# Mutating a minibinder against a GyrI-like protein

The target was a GyrI-like domain-containing protein from Actinomycetes.

Target sequence: MTSIRIIEGTEQPTAGIRERVRMDDLASFFSRAFHDTLEALQEQGVSASGAPFGKYYGTPTETVDVEAGYPIVTHFVPTRNVISGMLPAGRRLEATHVGPYKTIGSTYADAARLMSEANLAPAGLMWESYLSDPTTDPDPQHLLTRICWPVTKTATTSKHEDRR

Starting binder sequence: NKIEKEIILFMLLMGYIGGFNDGYLELQRKKKRGELTEEEVEEELKEMKKEAREEIKEILKEYQ

Modelled complex:
Amino acid sequence: MTSIRIIEGTEQPTAGIRERVRMDDLASFFSRAFHDTLEALQEQGVSASGAPFGKYYGTPTETVDVEAGYPIVTHFVPTRNVISGMLPAGRRLEATHVGPYKTIGSTYADAARLMSEANLAPAGLMWESYLSDPTTDPDPQHLLTRICWPVTKTATTSKHEDRR
Amino acid sequence: NKIEKEIILFMLLMGYIGGFNDGYLELQRKKKRGELTEEEVEEELKEMKKEAREEIKEILKEYQ
């Protein structure tokens, strides 16, 4: 099934928490960030408009600059550590990963191959949308993760023309 | 080439993070089912974090 494509995405407002987090603390960070963001939304009568996201800024080291939260459609006033943000508009690679998170590297590999073939490069941030809820369906084979990876053209006319 | 190395590094780190997250979820499910106590989960999580730090360092060395 073709699950990888280049699209022109629209802007998506969000509410979430952004921290620099050690990679071995990411699971507990996501759990806290999703819970605290939903609490803040509920206090203001704002509904999440879709699946939660994890948004990564820059290149990881032993820590990552990560934002986790929910998309929204109405105005949200930042409160405590929950901030307003957005998933940016523009050209992006979009891929769907089916299965356990531990196999997600193969989907990233396919995404990277498509970028290379299309003379595109990552634009400096990306996000994942967690389309299934492991608390309601615990079978890891049923997990659905959408990878959204903004792209820009490489420096590029000569590389594109060198495909042959 | 440099762009490909950065993508490969990102891919390896995301895959590793994914494996850690699967393990974390499994520990939480075992606790909910009564198969592990809170203390046993904390102990197992400490070991998982120790291994994660070592593996992440090895992956980052390959980026160079």

Every structure and every shift in binding described here came from computation, and none was checked by experiment.

## 1. M11W and G18D

We begin with the binder mutations M11W and G18D, which together were predicted to be strongly deleterious. In the binder's first helix, Met11 had rested against the target's Tyr108 and Ala109, while Gly18 grazed target Tyr101 and Lys102. The mutant could not be placed reliably on the target. Either larger side chain might have caused crowding, and the starting design remained the running best.

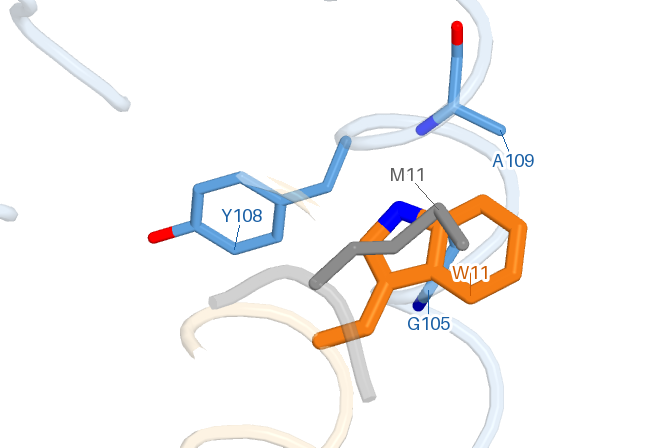
M11W beside target Gly105, Tyr108 and Ala109, with the old side chain gray, the new one orange and target residues blue. In every panel, a dashed line is a polar contact in that particular model; the description keeps to bonds found in a majority of the models.

## 2. M11V

M11V gave a predicted gain and became the running best. Valine kept methionine's partners, target Tyr108 and Ala109, while binder Ile3 let go of target Ala121. Perhaps a short, less flexible hydrophobic side chain filled this spot more economically.

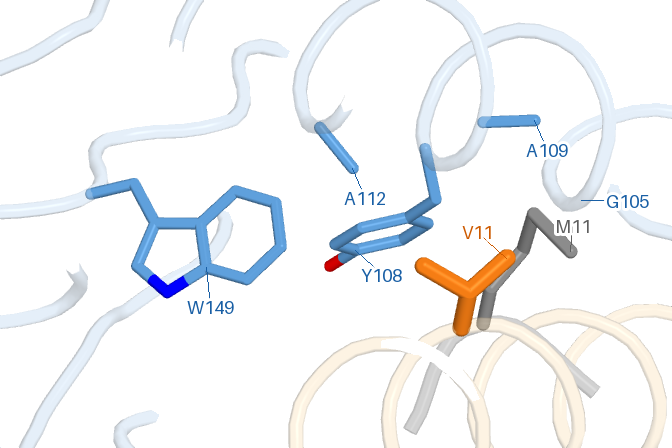
M11V with target Tyr108, Ala109 and Trp149.

## 3. G18T

G18T brought a large predicted loss and was dropped. Glycine had lain close to the target's Tyr101, Lys102 and Ile104, and with threonine no dependable binding arrangement emerged. Both replacements of Gly18 had ended this way, suggesting little room for a side chain.

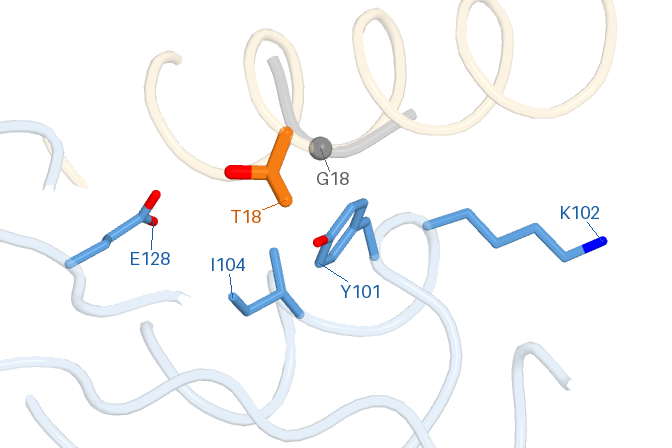
G18T with target Tyr101, Lys102 and Ile104.

## 4. L25Y

With L25Y, the design was expected to be a stronger binder, and it became the running best. Leucine had met target Tyr101 and Pro134, and tyrosine also reached target Ala27 and Thr135. The broad ring seemingly outweighed a cost nearby, where binder Asp22 lost its contact with target Pro100 and its hydrogen bond to the backbone of target Lys102.

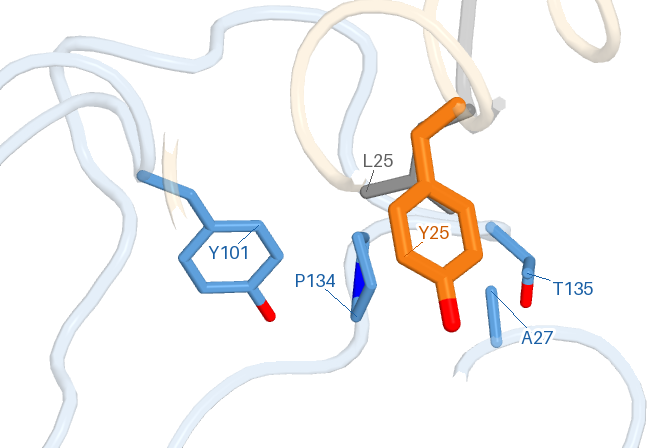
L25Y with target Ala27, Tyr101, Pro134 and Thr135.

## 5. Y25H and R29L

The pair Y25H and R29L was predicted to be deleterious and was set aside. The smaller histidine retained only target Tyr101, and leucine could not replace arginine's hydrogen bond to the backbone of target Pro134. Either loss could have been responsible, and binder Asp22 recovering its earlier contacts did not compensate.

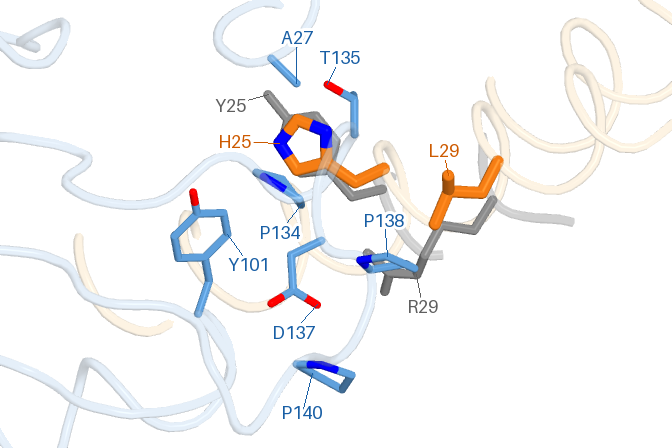
Y25H and R29L with target Tyr101, Pro134 and Thr135.

## 6. D22E

D22E was predicted to be neutral, so aspartate stayed. Both acids hydrogen-bonded to the backbone of target Tyr101 and lay against target Lys102. The longer glutamate traded packing on target Tyr101 for Pro100, apparently an even exchange.

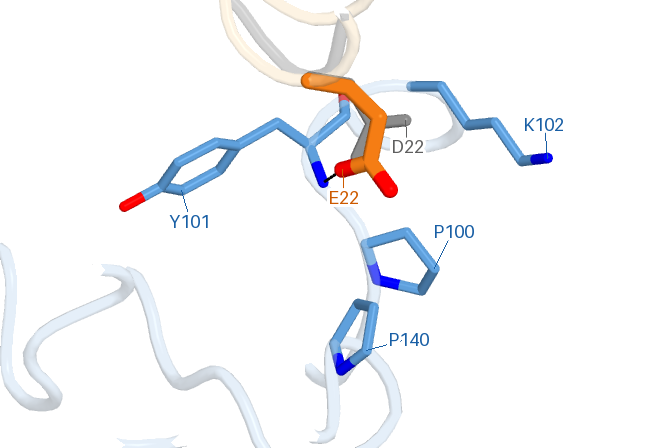
D22E with target Pro100, Tyr101 and Lys102.

## 7. V11M and Y25S

Combining V11M with Y25S produced a large predicted loss, and neither was kept. Methionine touched target Tyr108 and Ala109 as valine had, but serine held none of tyrosine's contacts. Stripping away the ring was a plausible cause, although the return to methionine also undid an earlier predicted gain.

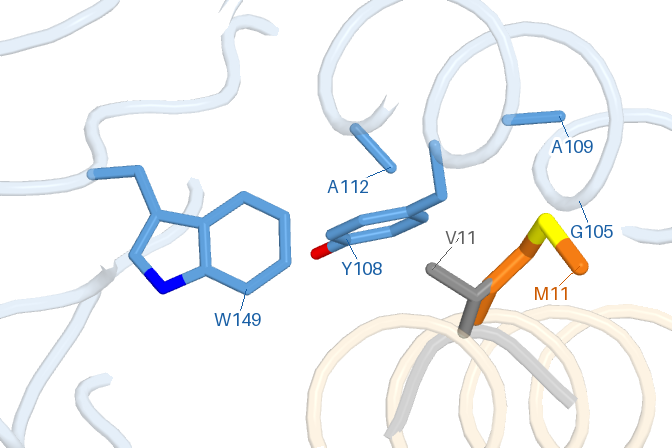
V11M with target Tyr108, Ala109 and Ala112.

## 8. I7M

I7M left predicted binding about the same and was not adopted. Methionine preserved isoleucine's contact with target Pro122 and added target Ala112, while binder Asp22 lost its hydrogen bond to target Tyr101. This patch seemed to accept either hydrophobic side chain.

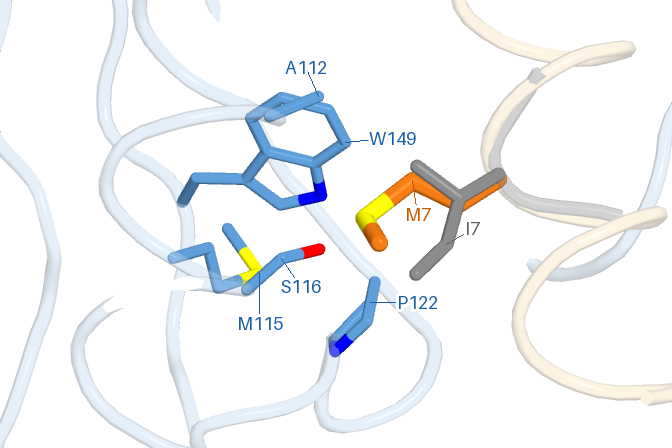
I7M with target Ala112 and Pro122.

## 9. K57R

In the binder's second helix, K57R was predicted to be neutral, and lysine stayed. Lysine had simply leaned on target Glu62, whereas arginine formed a salt bridge with it. Charge pairs exposed to water often contribute little, which may have been the case here.

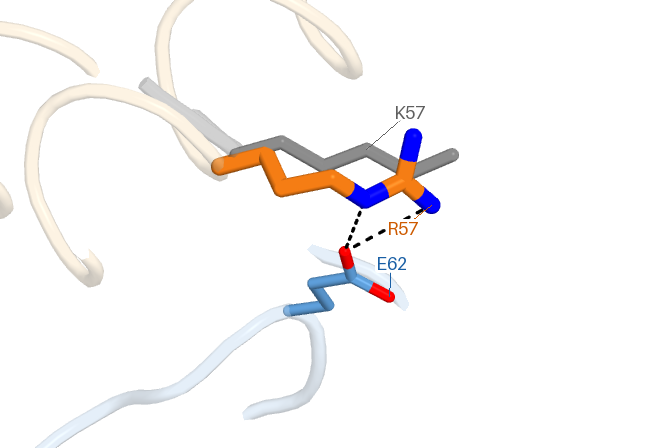
K57R with target Glu62.

## 10. M14A and K32E

M14A with K32E was expected to make a weaker binder and was discarded. Methionine had spanned the target's Tyr56 and Tyr108, but alanine reached only Tyr108. Glutamate lost lysine's faint touch on target Thr135, and binder Tyr25 slipped off target Pro134 and Thr135. Thinner packing probably mattered, but the mutations were not tested separately.

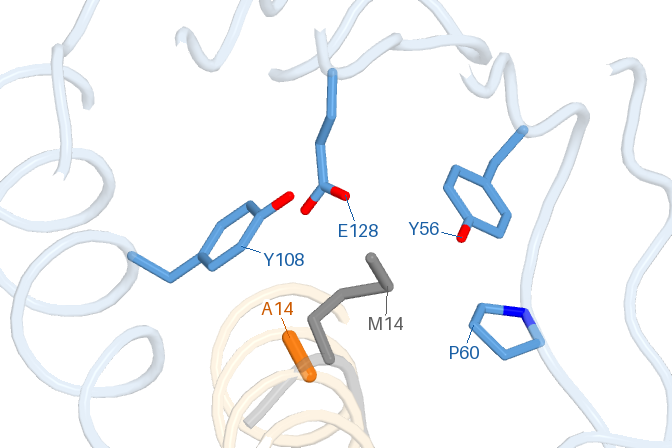
M14A with target Tyr56 and Tyr108.

## 11. K49E and A52M

A predicted loss followed K49E and A52M, leaving the running best unchanged. Lysine had formed a salt bridge with target Asp25, whereas glutamate put negative charge beside both target Asp24 and Asp25. Methionine packed on target Met23 and Asp24, where alanine had only brushed Asp24. Repulsion may have outweighed that added packing.

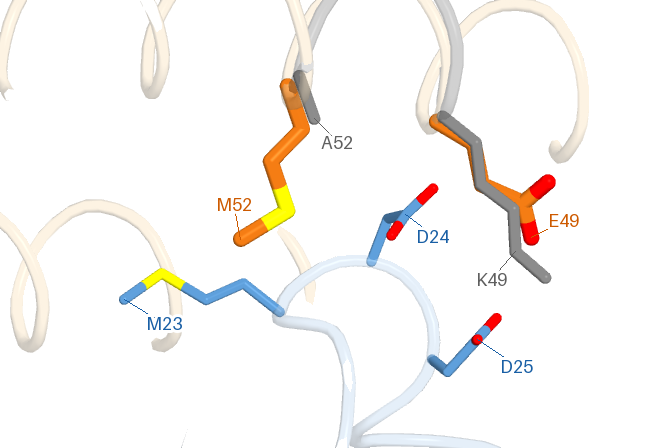
K49E and A52M with target Met23, Asp24 and Asp25.

## 12. G19A and D22E

Together, G19A and D22E were predicted to be neutral, and neither was carried forward. Alanine turned a glancing approach to target Lys102 into packing, and glutamate reproduced aspartate's contacts. Since D22E alone had changed little, binder position 19 appeared to tolerate a side chain, unlike its neighbor Gly18.

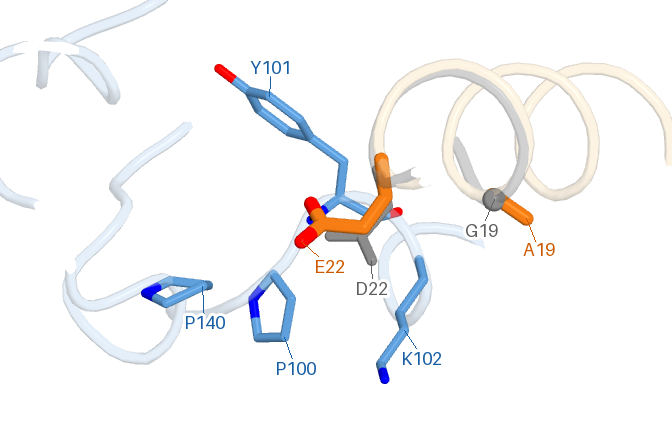
G19A and D22E with target Tyr101 and Lys102.

## 13. G19D and I56V

G19D with I56V was predicted to be beneficial and became the running best. Aspartate only skimmed target Tyr101 and Lys102, as glycine had, and valine kept isoleucine's contacts with target Met23 and Glu62. Binder Asp22 even lost its hydrogen bond to target Tyr101. The contacts did not explain this result, though attraction between the new aspartate and target Lys102 was conceivable.

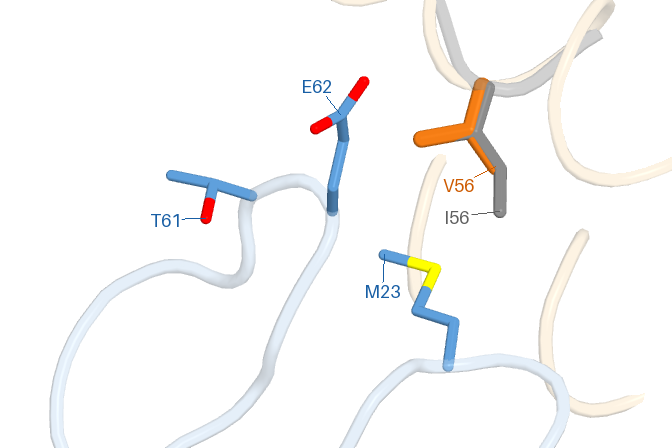
I56V with target Met23, Thr61 and Glu62.

## 14. N21M and A52I

N21M and A52I yielded a predicted gain, making this design the running best. Methionine settled against target Leu26 and Ala27, which asparagine had scarcely reached, while binder Tyr25 gave up Ala27. Isoleucine met target Met23 and Asp24, where alanine had no lasting contact. Both added hydrophobic surface along the same stretch of the target, so either or both could have helped.

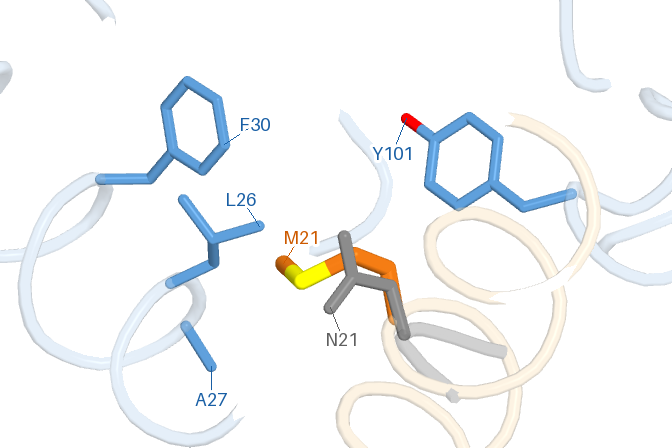
N21M with target Leu26, Ala27 and Phe30.

## 15. L13F and M21V

The design carrying L13F and M21V was expected to be a weaker binder and was not kept. Phenylalanine extended leucine's contact with target Pro60 to target Met23 and Thr61. Valine, however, left target Leu26 and Ala27 for Tyr101, and binder Arg29 came away from target Pro138 and Pro140. Valine may have been too short, or the new ring too bulky.

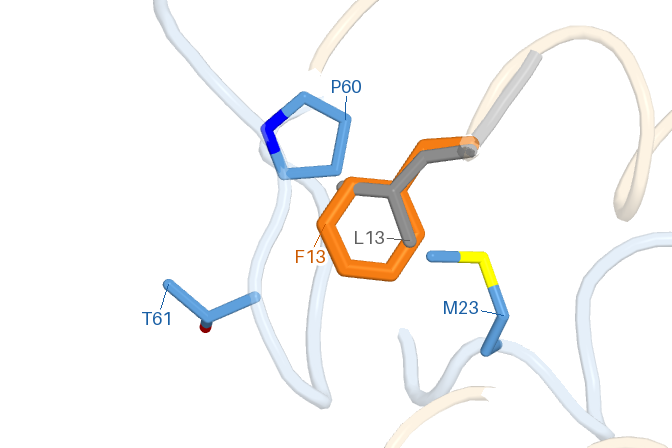
L13F with target Met23, Pro60 and Thr61.

## 16. I3E and E35D

I3E and E35D made no appreciable predicted difference, so the running best stood. Glutamate only grazed target Ala121 and Thr154, where isoleucine had no stable partner. Position 35, in the binder's loop, made no lasting contact with either acid. Both sites were probably too peripheral to matter much.

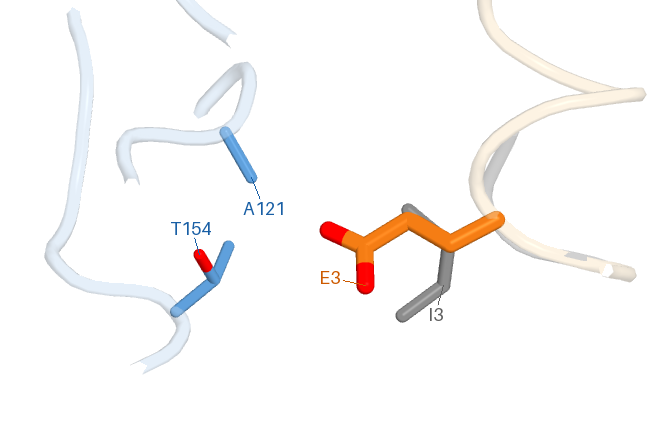
I3E with target Ala121 and Thr154.

## 17. M14L and K32V

M14L plus K32V was predicted to be strongly deleterious and was dropped. Leucine still met target Tyr56 and Tyr108, while valine lost lysine's light contact with target Thr135. Elsewhere, binder Phe10 lost target Tyr108 and binder Arg29 lost target Pro138, although other contacts formed. Branched leucine may have disturbed the packing, but both designs that replaced Met14 also replaced Lys32, so the cause remained open.

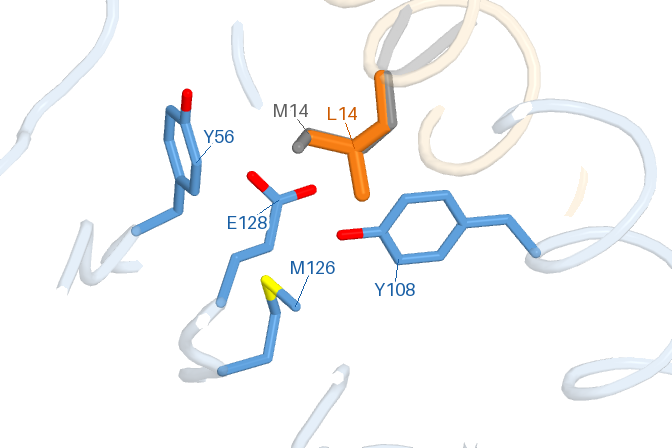
M14L with target Tyr56, Tyr108 and Met126.

## 18. V11Q and L13D

V11Q and L13D led to a large predicted loss and were rejected. Glutamine added target Ala112 to valine's contacts, and aspartate added target Met23 to leucine's contact with Pro60. More contact need not help, however: polar groups pressed against greasy surfaces give up water for little return, a likely cost here.

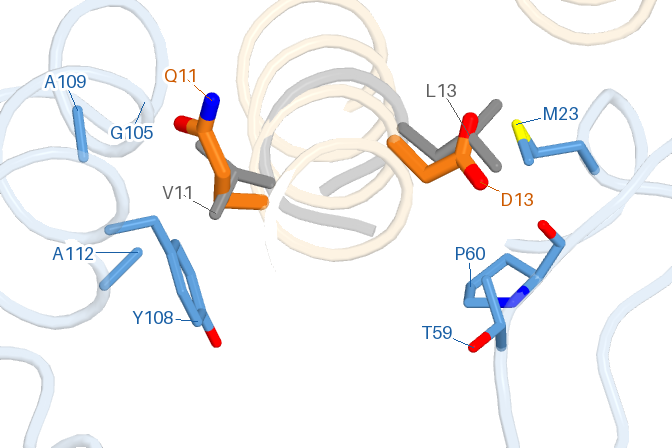
V11Q and L13D with target Met23, Pro60, Tyr108 and Ala109.

## What this target wants from a binder

The overall best was design 14, carrying M11V, G19D, N21M, L25Y, A52I and I56V. It was expected to be a much stronger binder than the starting design.

Final binder sequence: NKIEKEIILFVLLMGYIGDFMDGYYELQRKKKRGELTEEEVEEELKEMKKEIREEVKEILKEYQ

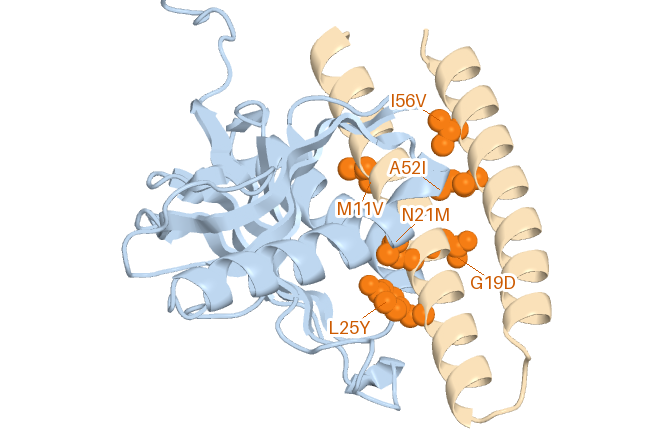
The final complex, with the target pale blue, the binder pale orange and the mutated side chains as orange spheres.

The predictions favored a hydrophobic face on the binder's first helix. Phe10, never mutated, lay against target Pro60, Tyr108, Met126 and Trp149, with compact Val11, Leu13, Met14 and Ile17 continuing that surface. Farther along, the binder was best served by glycine at 18, an aromatic tyrosine at 25 against target Tyr101 and Pro134, and, less certainly, methionine at 21 and arginine at 29. Either acid suited binder position 22.

On the second helix, the favored design placed hydrophobic Ile52 and Val56 against target Met23, and positive Lys49 and Arg53 beside target Asp25 and Asp24.

The predictions argued most directly against adding a side chain at binder position 18. Paired mutations also cautioned against polar residues at 11 and 13, smaller residues at 21 and 25, replacing Met14 or Lys32, and negative charge facing the target's Asp24 and Asp25.